User: The target is a RidA family protein from Chloroflexota: MFEQTRIPVRSALAETFPYSRAVRIGSIITVSGTGAYSPDGQIVGPHDPYQQAVRIYQIIDDALRHFGVTRDDVAHVGIHLTHIAHWEAVGRAHKEYFFSEPPSVTLTQVSGLLYPEMLVLIDAMAVIA

The starting minibinder is: SEDDAGLSDDEKKEKKKKRTKMARIIIAALQGRLGKLREELDALRAALDEAGDGDTEERARLQAQIEDVKAKASKVRDKMWEAHNLMQ

Backbone model:
Amino acid sequence: MFEQTRIPVRSALAETFPYSRAVRIGSIITVSGTGAYSPDGQIVGPHDPYQQAVRIYQIIDDALRHFGVTRDDVAHVGIHLTHIAHWEAVGRAHKEYFFSEPPSVTLTQVSGLLYPEMLVLIDAMAVIA
Amino acid sequence: SEDDAGLSDDEKKEKKKKRTKMARIIIAALQGRLGKLREELDALRAALDEAGDGDTEERARLQAQIEDVKAKASKVRDKMWEAHNLMQ
Repeated sequence: MFEQTRIPVRSALAETFPYSRAVRIGSIITVSGTGAYSPDGQIVGPHDPYQQAVRIYQIIDDALRHFGVTRDDVAHVGIHLTHIAHWEAVGRAHKEYFFSEPPSVTLTQVSGLLYPEMLVLIDAMAVIA
Repeated sequence: SEDDAGLSDDEKKEKKKKRTKMARIIIAALQGRLGKLREELDALRAALDEAGDGDTEERARLQAQIEDVKAKASKVRDKMWEAHNLMQ
């Protein structure tokens, strides 16, 4: 039986649509699609996809540290943009974060994200070696 | 923040504008430094690829330099994140 741990979410959204910030099952860690939330629940950089991606990776990094892993353990990220033209700005943040060991990547444009100010959503999967 | 207590709305906007401008200057400088570290990493990896399997000591030296570059890059990223937080 695999060990299971979760980082909970306490928000109005989680009451309507229950989910975890991140889940570990055995050696696999998944991090939910993450927006650029400030501690106050607002979107950081509402017109700045680079700044949003930086904030998103800060949140993902905190979740990884909770499980004792680092960015070098990330196997895959999914990057979801409201405008494909933002790919270069998000790519700069991505390159800064994954300096040495880049993960596999899916990058897509979507028709919308949860809030108009949310330009970027990123999910991640890490594997404990 | 606690530092904004007692400021007018105009004073808060001007303080944030100055903080954001300073943070962007710092971030740009750190992005340049991170770019130079990436060039160094690429050169070290190319040297490691060229080293023969029998050059065990040279390969170990190159790998140690690679780890040093990664550590420096991590410190640069930490400083960049501090600067980004000033813009929040």

All structures and binding effects here are computed predictions, not measurements.

The first variant makes the binder mutations Q31M and Q88N. Q31 hydrogen-bonds to target Y50 and E96, and Q88 rests on target V44. What happens?

Advisor: Predicted binding is much weaker, and no reliable pose emerges. Methionine cannot replace Q31's hydrogen bonds, which may be the cause, though the shorter N88 could contribute.

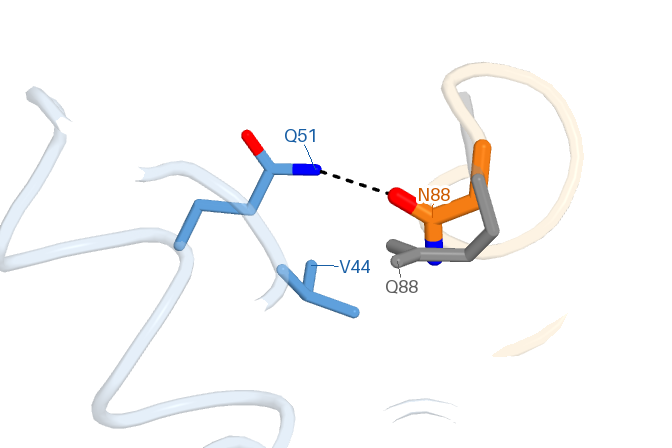
Q88N near target V44 and Q51, with the old side chain gray, the new one orange and target residues blue. Only one of the repeated predictions is pictured each time, with dashes for its possible hydrogen bonds; a bond that most other predictions lack is treated as absent in the text.

User: What about Q31M with R38E? Binder R38 lies against target K95 and F99 and hydrogen-bonds to their backbones, close to K95's positive charge.

Advisor: The pair is predicted to be severely damaging, leaving the pose uncertain. Glutamate removes the charge repulsion but cannot donate those backbone bonds, and Q31's bonds are forfeited too.

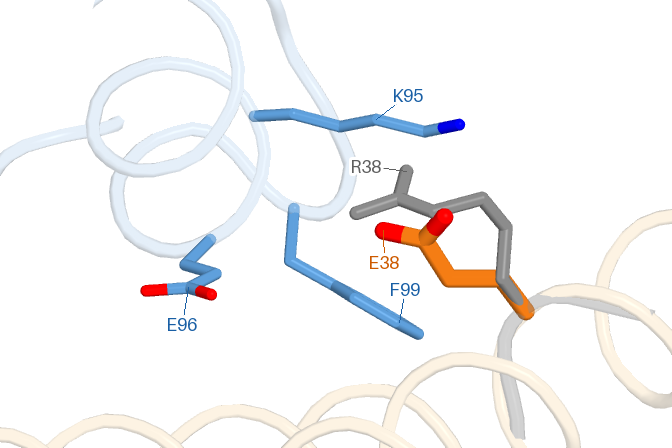
R38E overlaid on the earlier pose, with target K95, E96 and F99.

User: And R77K with Q88A? Binder R77 touches target Y97 and the like-charged R71, while Q88 meets target V44.

Advisor: This is expected to reduce affinity. K77 stays near target R71 but loses Y97, A88 only grazes target Q51, and binder M87 leaves Q51. The likely cost is less packing with no relief from repulsion.

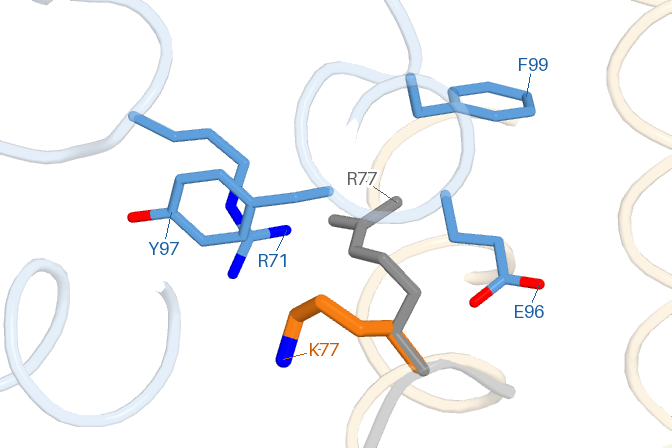
R77K with target R71, E96, Y97 and F99.

User: How do I27F and W81Y fare? On helix 1, I27 brushes target Y50; on helix 2, W81 covers target Y57, Q58, D61 and Y97.

Advisor: This variant is far less likely to bind, by the model, and has no dependable pose. F27 might crowd the interface, or Y81's hydroxyl might fit poorly.

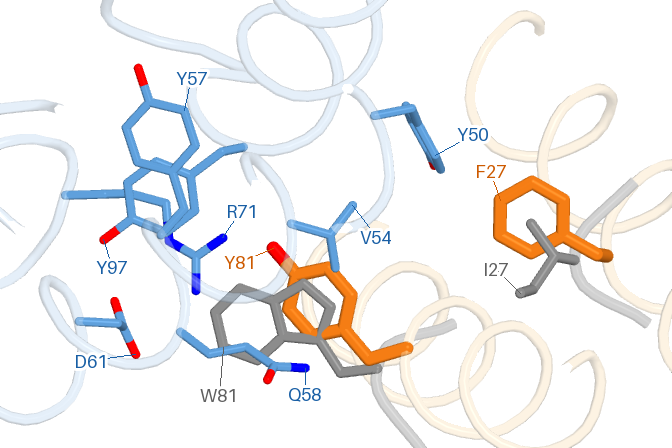
W81Y and I27F with target Y50, Y57, Q58, D61 and Y97.

User: Suppose we make L37F and R77Y. L37 touches target F99, and R77 lies on target R71 and Y97.

Advisor: They are predicted to be tolerated, with little net change, so the working design stays. Y77 reaches target R71, E96, Y97 and F99, but F37 makes no stable contact, and binder L41 and V69 lose F99. Gains and losses may cancel.

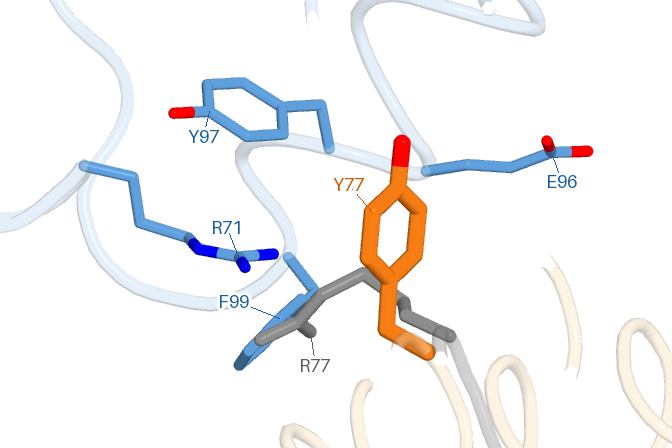
R77Y with target R71, E96, Y97 and F99.

User: What do L41Y and K70I do? L41 contacts target F99 and S100; K70 touches target S100 and forms a salt bridge with E101.

Advisor: Predicted binding is far weaker, with no trustworthy pose. Isoleucine cannot keep the salt bridge, and tyrosine may be too bulky at 41.

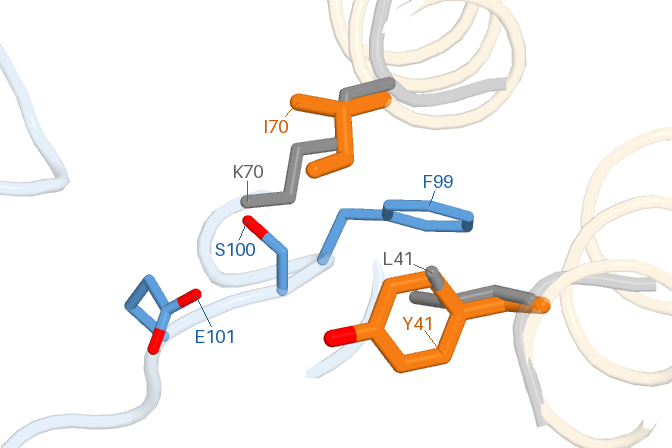
L41Y and K70I overlaid on the earlier pose, with target F99, S100 and E101.

User: And L41I with R45G? Beside L41's contacts with target F99 and S100, binder R45 bonds to S100's backbone and pairs with target E101.

Advisor: The variant is greatly inferior by the score, and its placement is unresolved. Glycine gives up both polar links and may loosen helix 1, though I41 could share the blame.

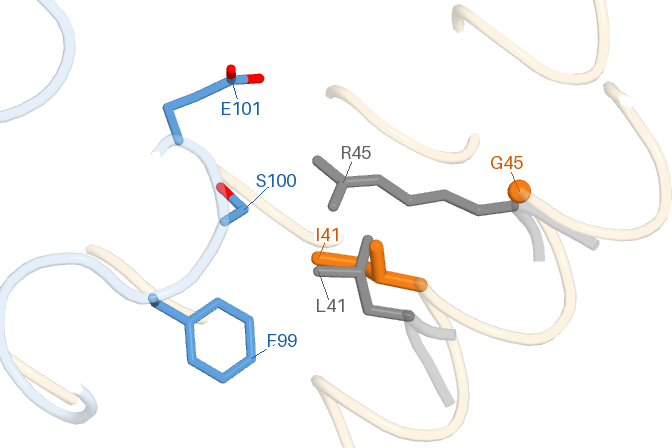
L41I and R45G with target F99, S100 and E101.

User: Consider L37M and M80Y. L37 sits against target F99, and M80 against target E96.

Advisor: They are expected to reduce affinity sharply. Without a credible pose the cause is unclear, but a rigid ring may not fit where flexible M80 does.

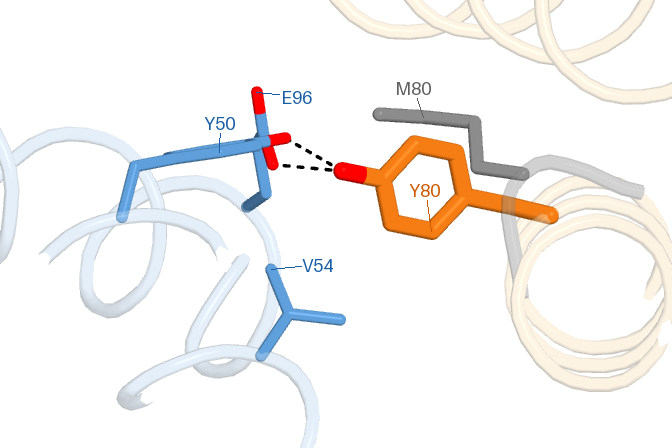
M80Y with target Y50, V54 and E96.

User: What of R77K and W81R? Both old residues touch target Y97, with R77 also on target R71, and W81 on target Y57, Q58 and D61.

Advisor: Binding is much less likely, by the model, and no pose is convincing. Replacing a broad ring with another positive charge near target R71 is a plausible reason.

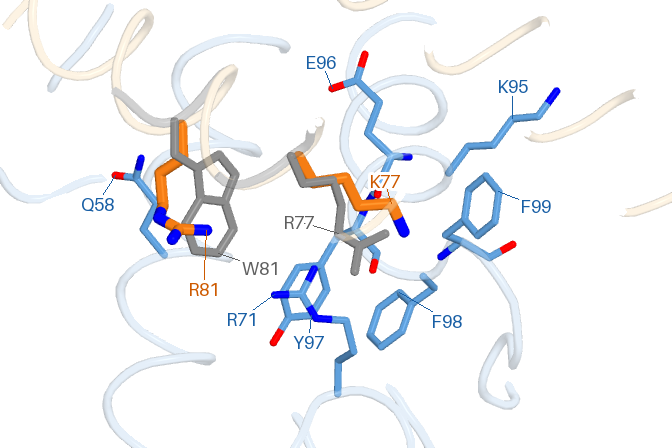
R77K and W81R overlaid on the earlier pose, with target Q58, R71 and Y97.

User: How about Q31V with L41Y? Q31 bonds to target Y50 and E96, and L41 leans on target F99 and S100.

Advisor: Predicted binding is weaker. V31 hardly reaches target E96. Y41 keeps leucine's partners, but binder R45 loses its links to target S100 and E101. Binder K70 gains a salt bridge to target D72, apparently too little to compensate.

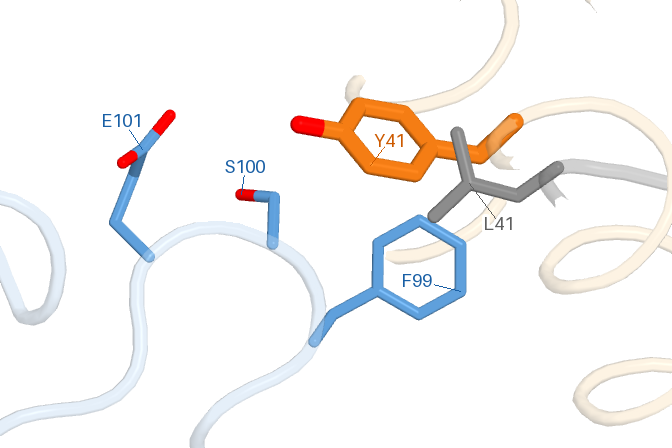
L41Y with target F99, S100 and E101.

User: And L41T with R77N? These replace contacts with target F99 and S100, and with target R71 and Y97, respectively.

Advisor: The combination is predicted to be highly damaging, with no settled pose. Both replacements are small and polar, so they probably cover the target's aromatic rings poorly.

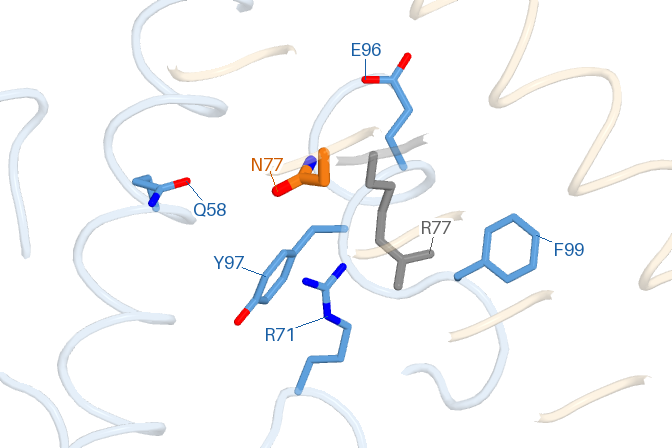
R77N with target R71, E96, Y97 and F99.

User: What follows from Q31I and R45F? Q31 bonds to target Y50 and E96, and R45 to target S100 and E101.

Advisor: Expected affinity falls steeply, and the model cannot place the binder reliably. Neither hydrophobic side chain can make those polar links, which likely explains it.

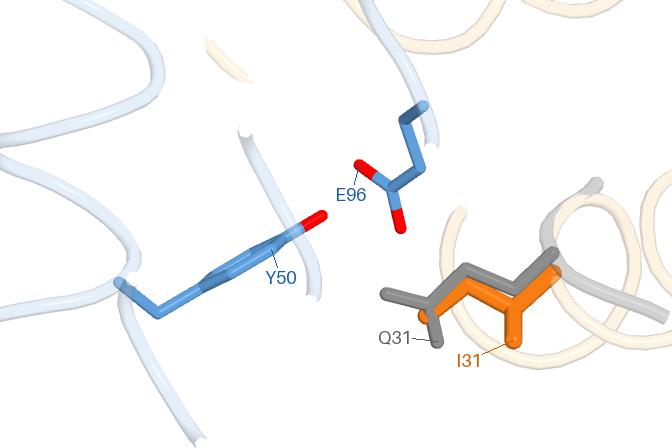
Q31I with target Y50 and E96.

User: How do R38H and R77I compare? R38 contacts target K95 and F99, and R77 contacts target R71 and Y97.

Advisor: This pair is predicted to be advantageous and becomes the working design. H38 still touches target K95 and F99 and keeps the bond to F99's backbone. I77 only skims target R71, E96, Y97 and F99, and binder M87 loses its packing on target Q51. The benefit may come from removing positive charges beside target K95 and R71, though neither mutation is tested alone.

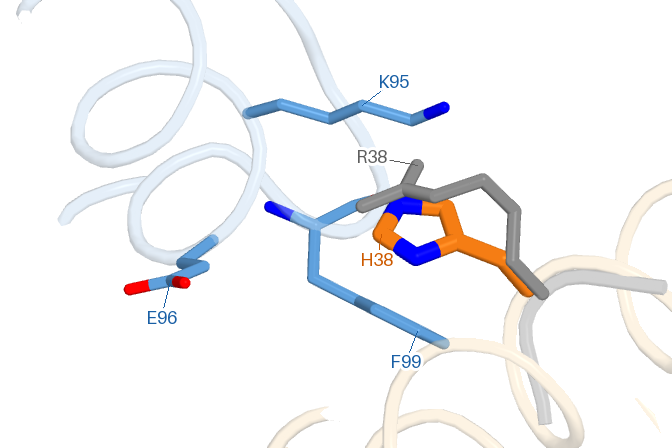
R38H with target K95, E96 and F99.

User: From there, what about H38R and A73L? Both H38 and A73 touch target F99, and H38 also meets target K95.

Advisor: The result is inferior by the score. R38 bonds to target K95's backbone but restores the repulsion. L73 touches target F99, while binder L34, L37 and L41 all lose it, suggesting that the larger side chain displaces that ring.

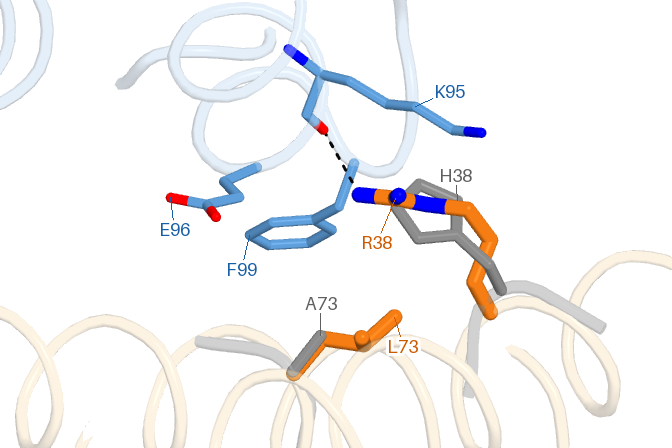
H38R and A73L with target K95, E96 and F99.

User: And L34Y with A73Q? L34 lies on target E96 and F99, and A73 on F99.

Advisor: Predicted binding is weaker, and the binder adopts a different pose. Y34 hydrogen-bonds to target T70 and D72 and contacts R71 and F99, while Q73 just grazes target T70. The larger residues probably disrupt the original fit around F99.

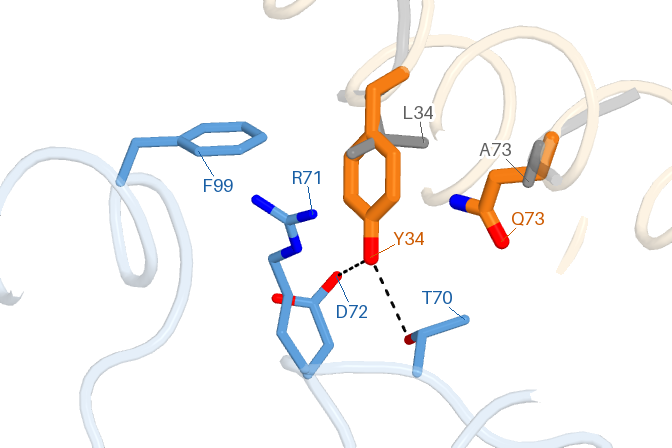
L34Y and A73Q with target T70, R71, D72 and F99, the old binder overlaid on the new pose.

User: What about W81F and Q88Y? W81 spans target Y57, Q58, D61 and Y97, and the terminal Q88 touches target V44.

Advisor: These are expected to enhance affinity, and both join the working design. F81 keeps tryptophan's partners and adds target V54. Y88 extends across target V44, Q51 and R55. Binder S74 gains a hydrogen bond to target R71, and binder I77 settles on target Y97, although binder D78 nears the like-charged target D61. Broader packing is the likely benefit, from either ring or both.

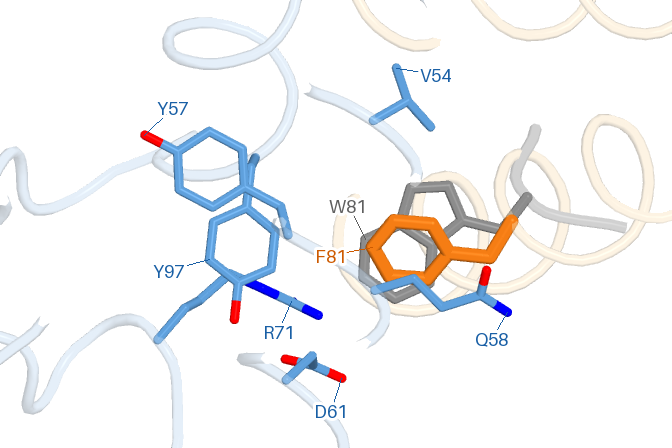
W81F with target V54, Y57, Q58, D61 and Y97.

User: What happens with H38M and F81N? H38 touches target K95 and bonds to F99's backbone; F81 covers target V54, Y57, Q58, D61 and Y97.

Advisor: This variant is less likely to bind, by the model. M38 keeps the packing without the backbone bond, and N81 retains only target Q58, now with a hydrogen bond. Binder L34, L37 and L41 also lose target F99. That bond seems a poor trade for so much hydrophobic contact.

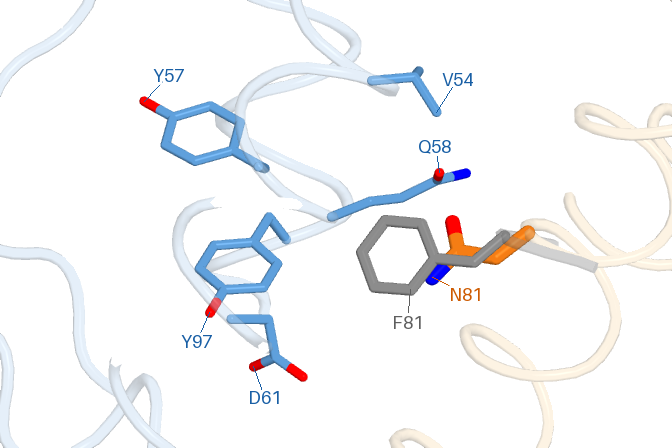
F81N with target V54, Y57, Q58, D61 and Y97.

User: And R45K with M87K? R45 links to target S100 and E101, while M87 scarcely touches target Q51.

Advisor: They are predicted to be damaging. K45 keeps the bond to target S100's backbone but loses the E101 salt bridge, perhaps through shorter reach. K87 remains marginal to target Q51, so the lost bridge is the likelier cause.

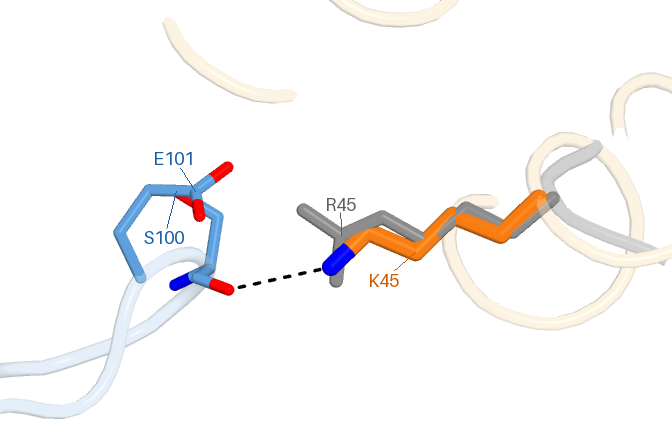
R45K with target S100 and E101.

User: Which design is best overall?

Advisor: The working design with R38H, R77I, W81F and Q88Y is far superior to the start by the score, with a confidently modelled interface: SEDDAGLSDDEKKEKKKKRTKMARIIIAALQGRLGKLHEELDALRAALDEAGDGDTEERARLQAQIEDVKAKASKVIDKMFEAHNLMY

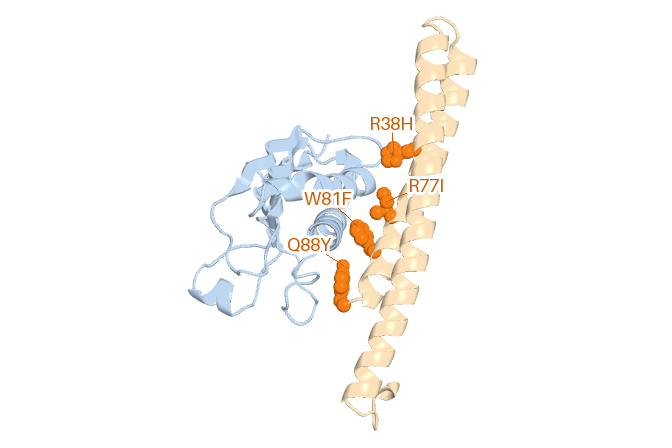
The final complex, with the target pale blue, the binder pale orange and mutated side chains as orange spheres.

User: What does this target want from a binder?

Advisor: The predictions favor a snug hydrophobic cradle for target F99, made by binder L34, L37, L41, V69 and A73. They also favor phenylalanine at binder 81, across target V54, Y57 and Y97, and tyrosine at 88, over target V44, Q51 and R55.

Polar links flank this packing: binder Q31 to target Y50 and E96, and binder R45 and K70 to target E101. Near target K95 and R71, the model prefers largely uncharged binder residues, namely histidine at 38, which still bonds to the target backbone, and isoleucine at 77.

Avoid enlarging binder 34 or 73, making 31 hydrophobic, replacing R45, or putting polar side chains at 81. Because the mutations come in pairs, each of these single-position preferences remains an inference.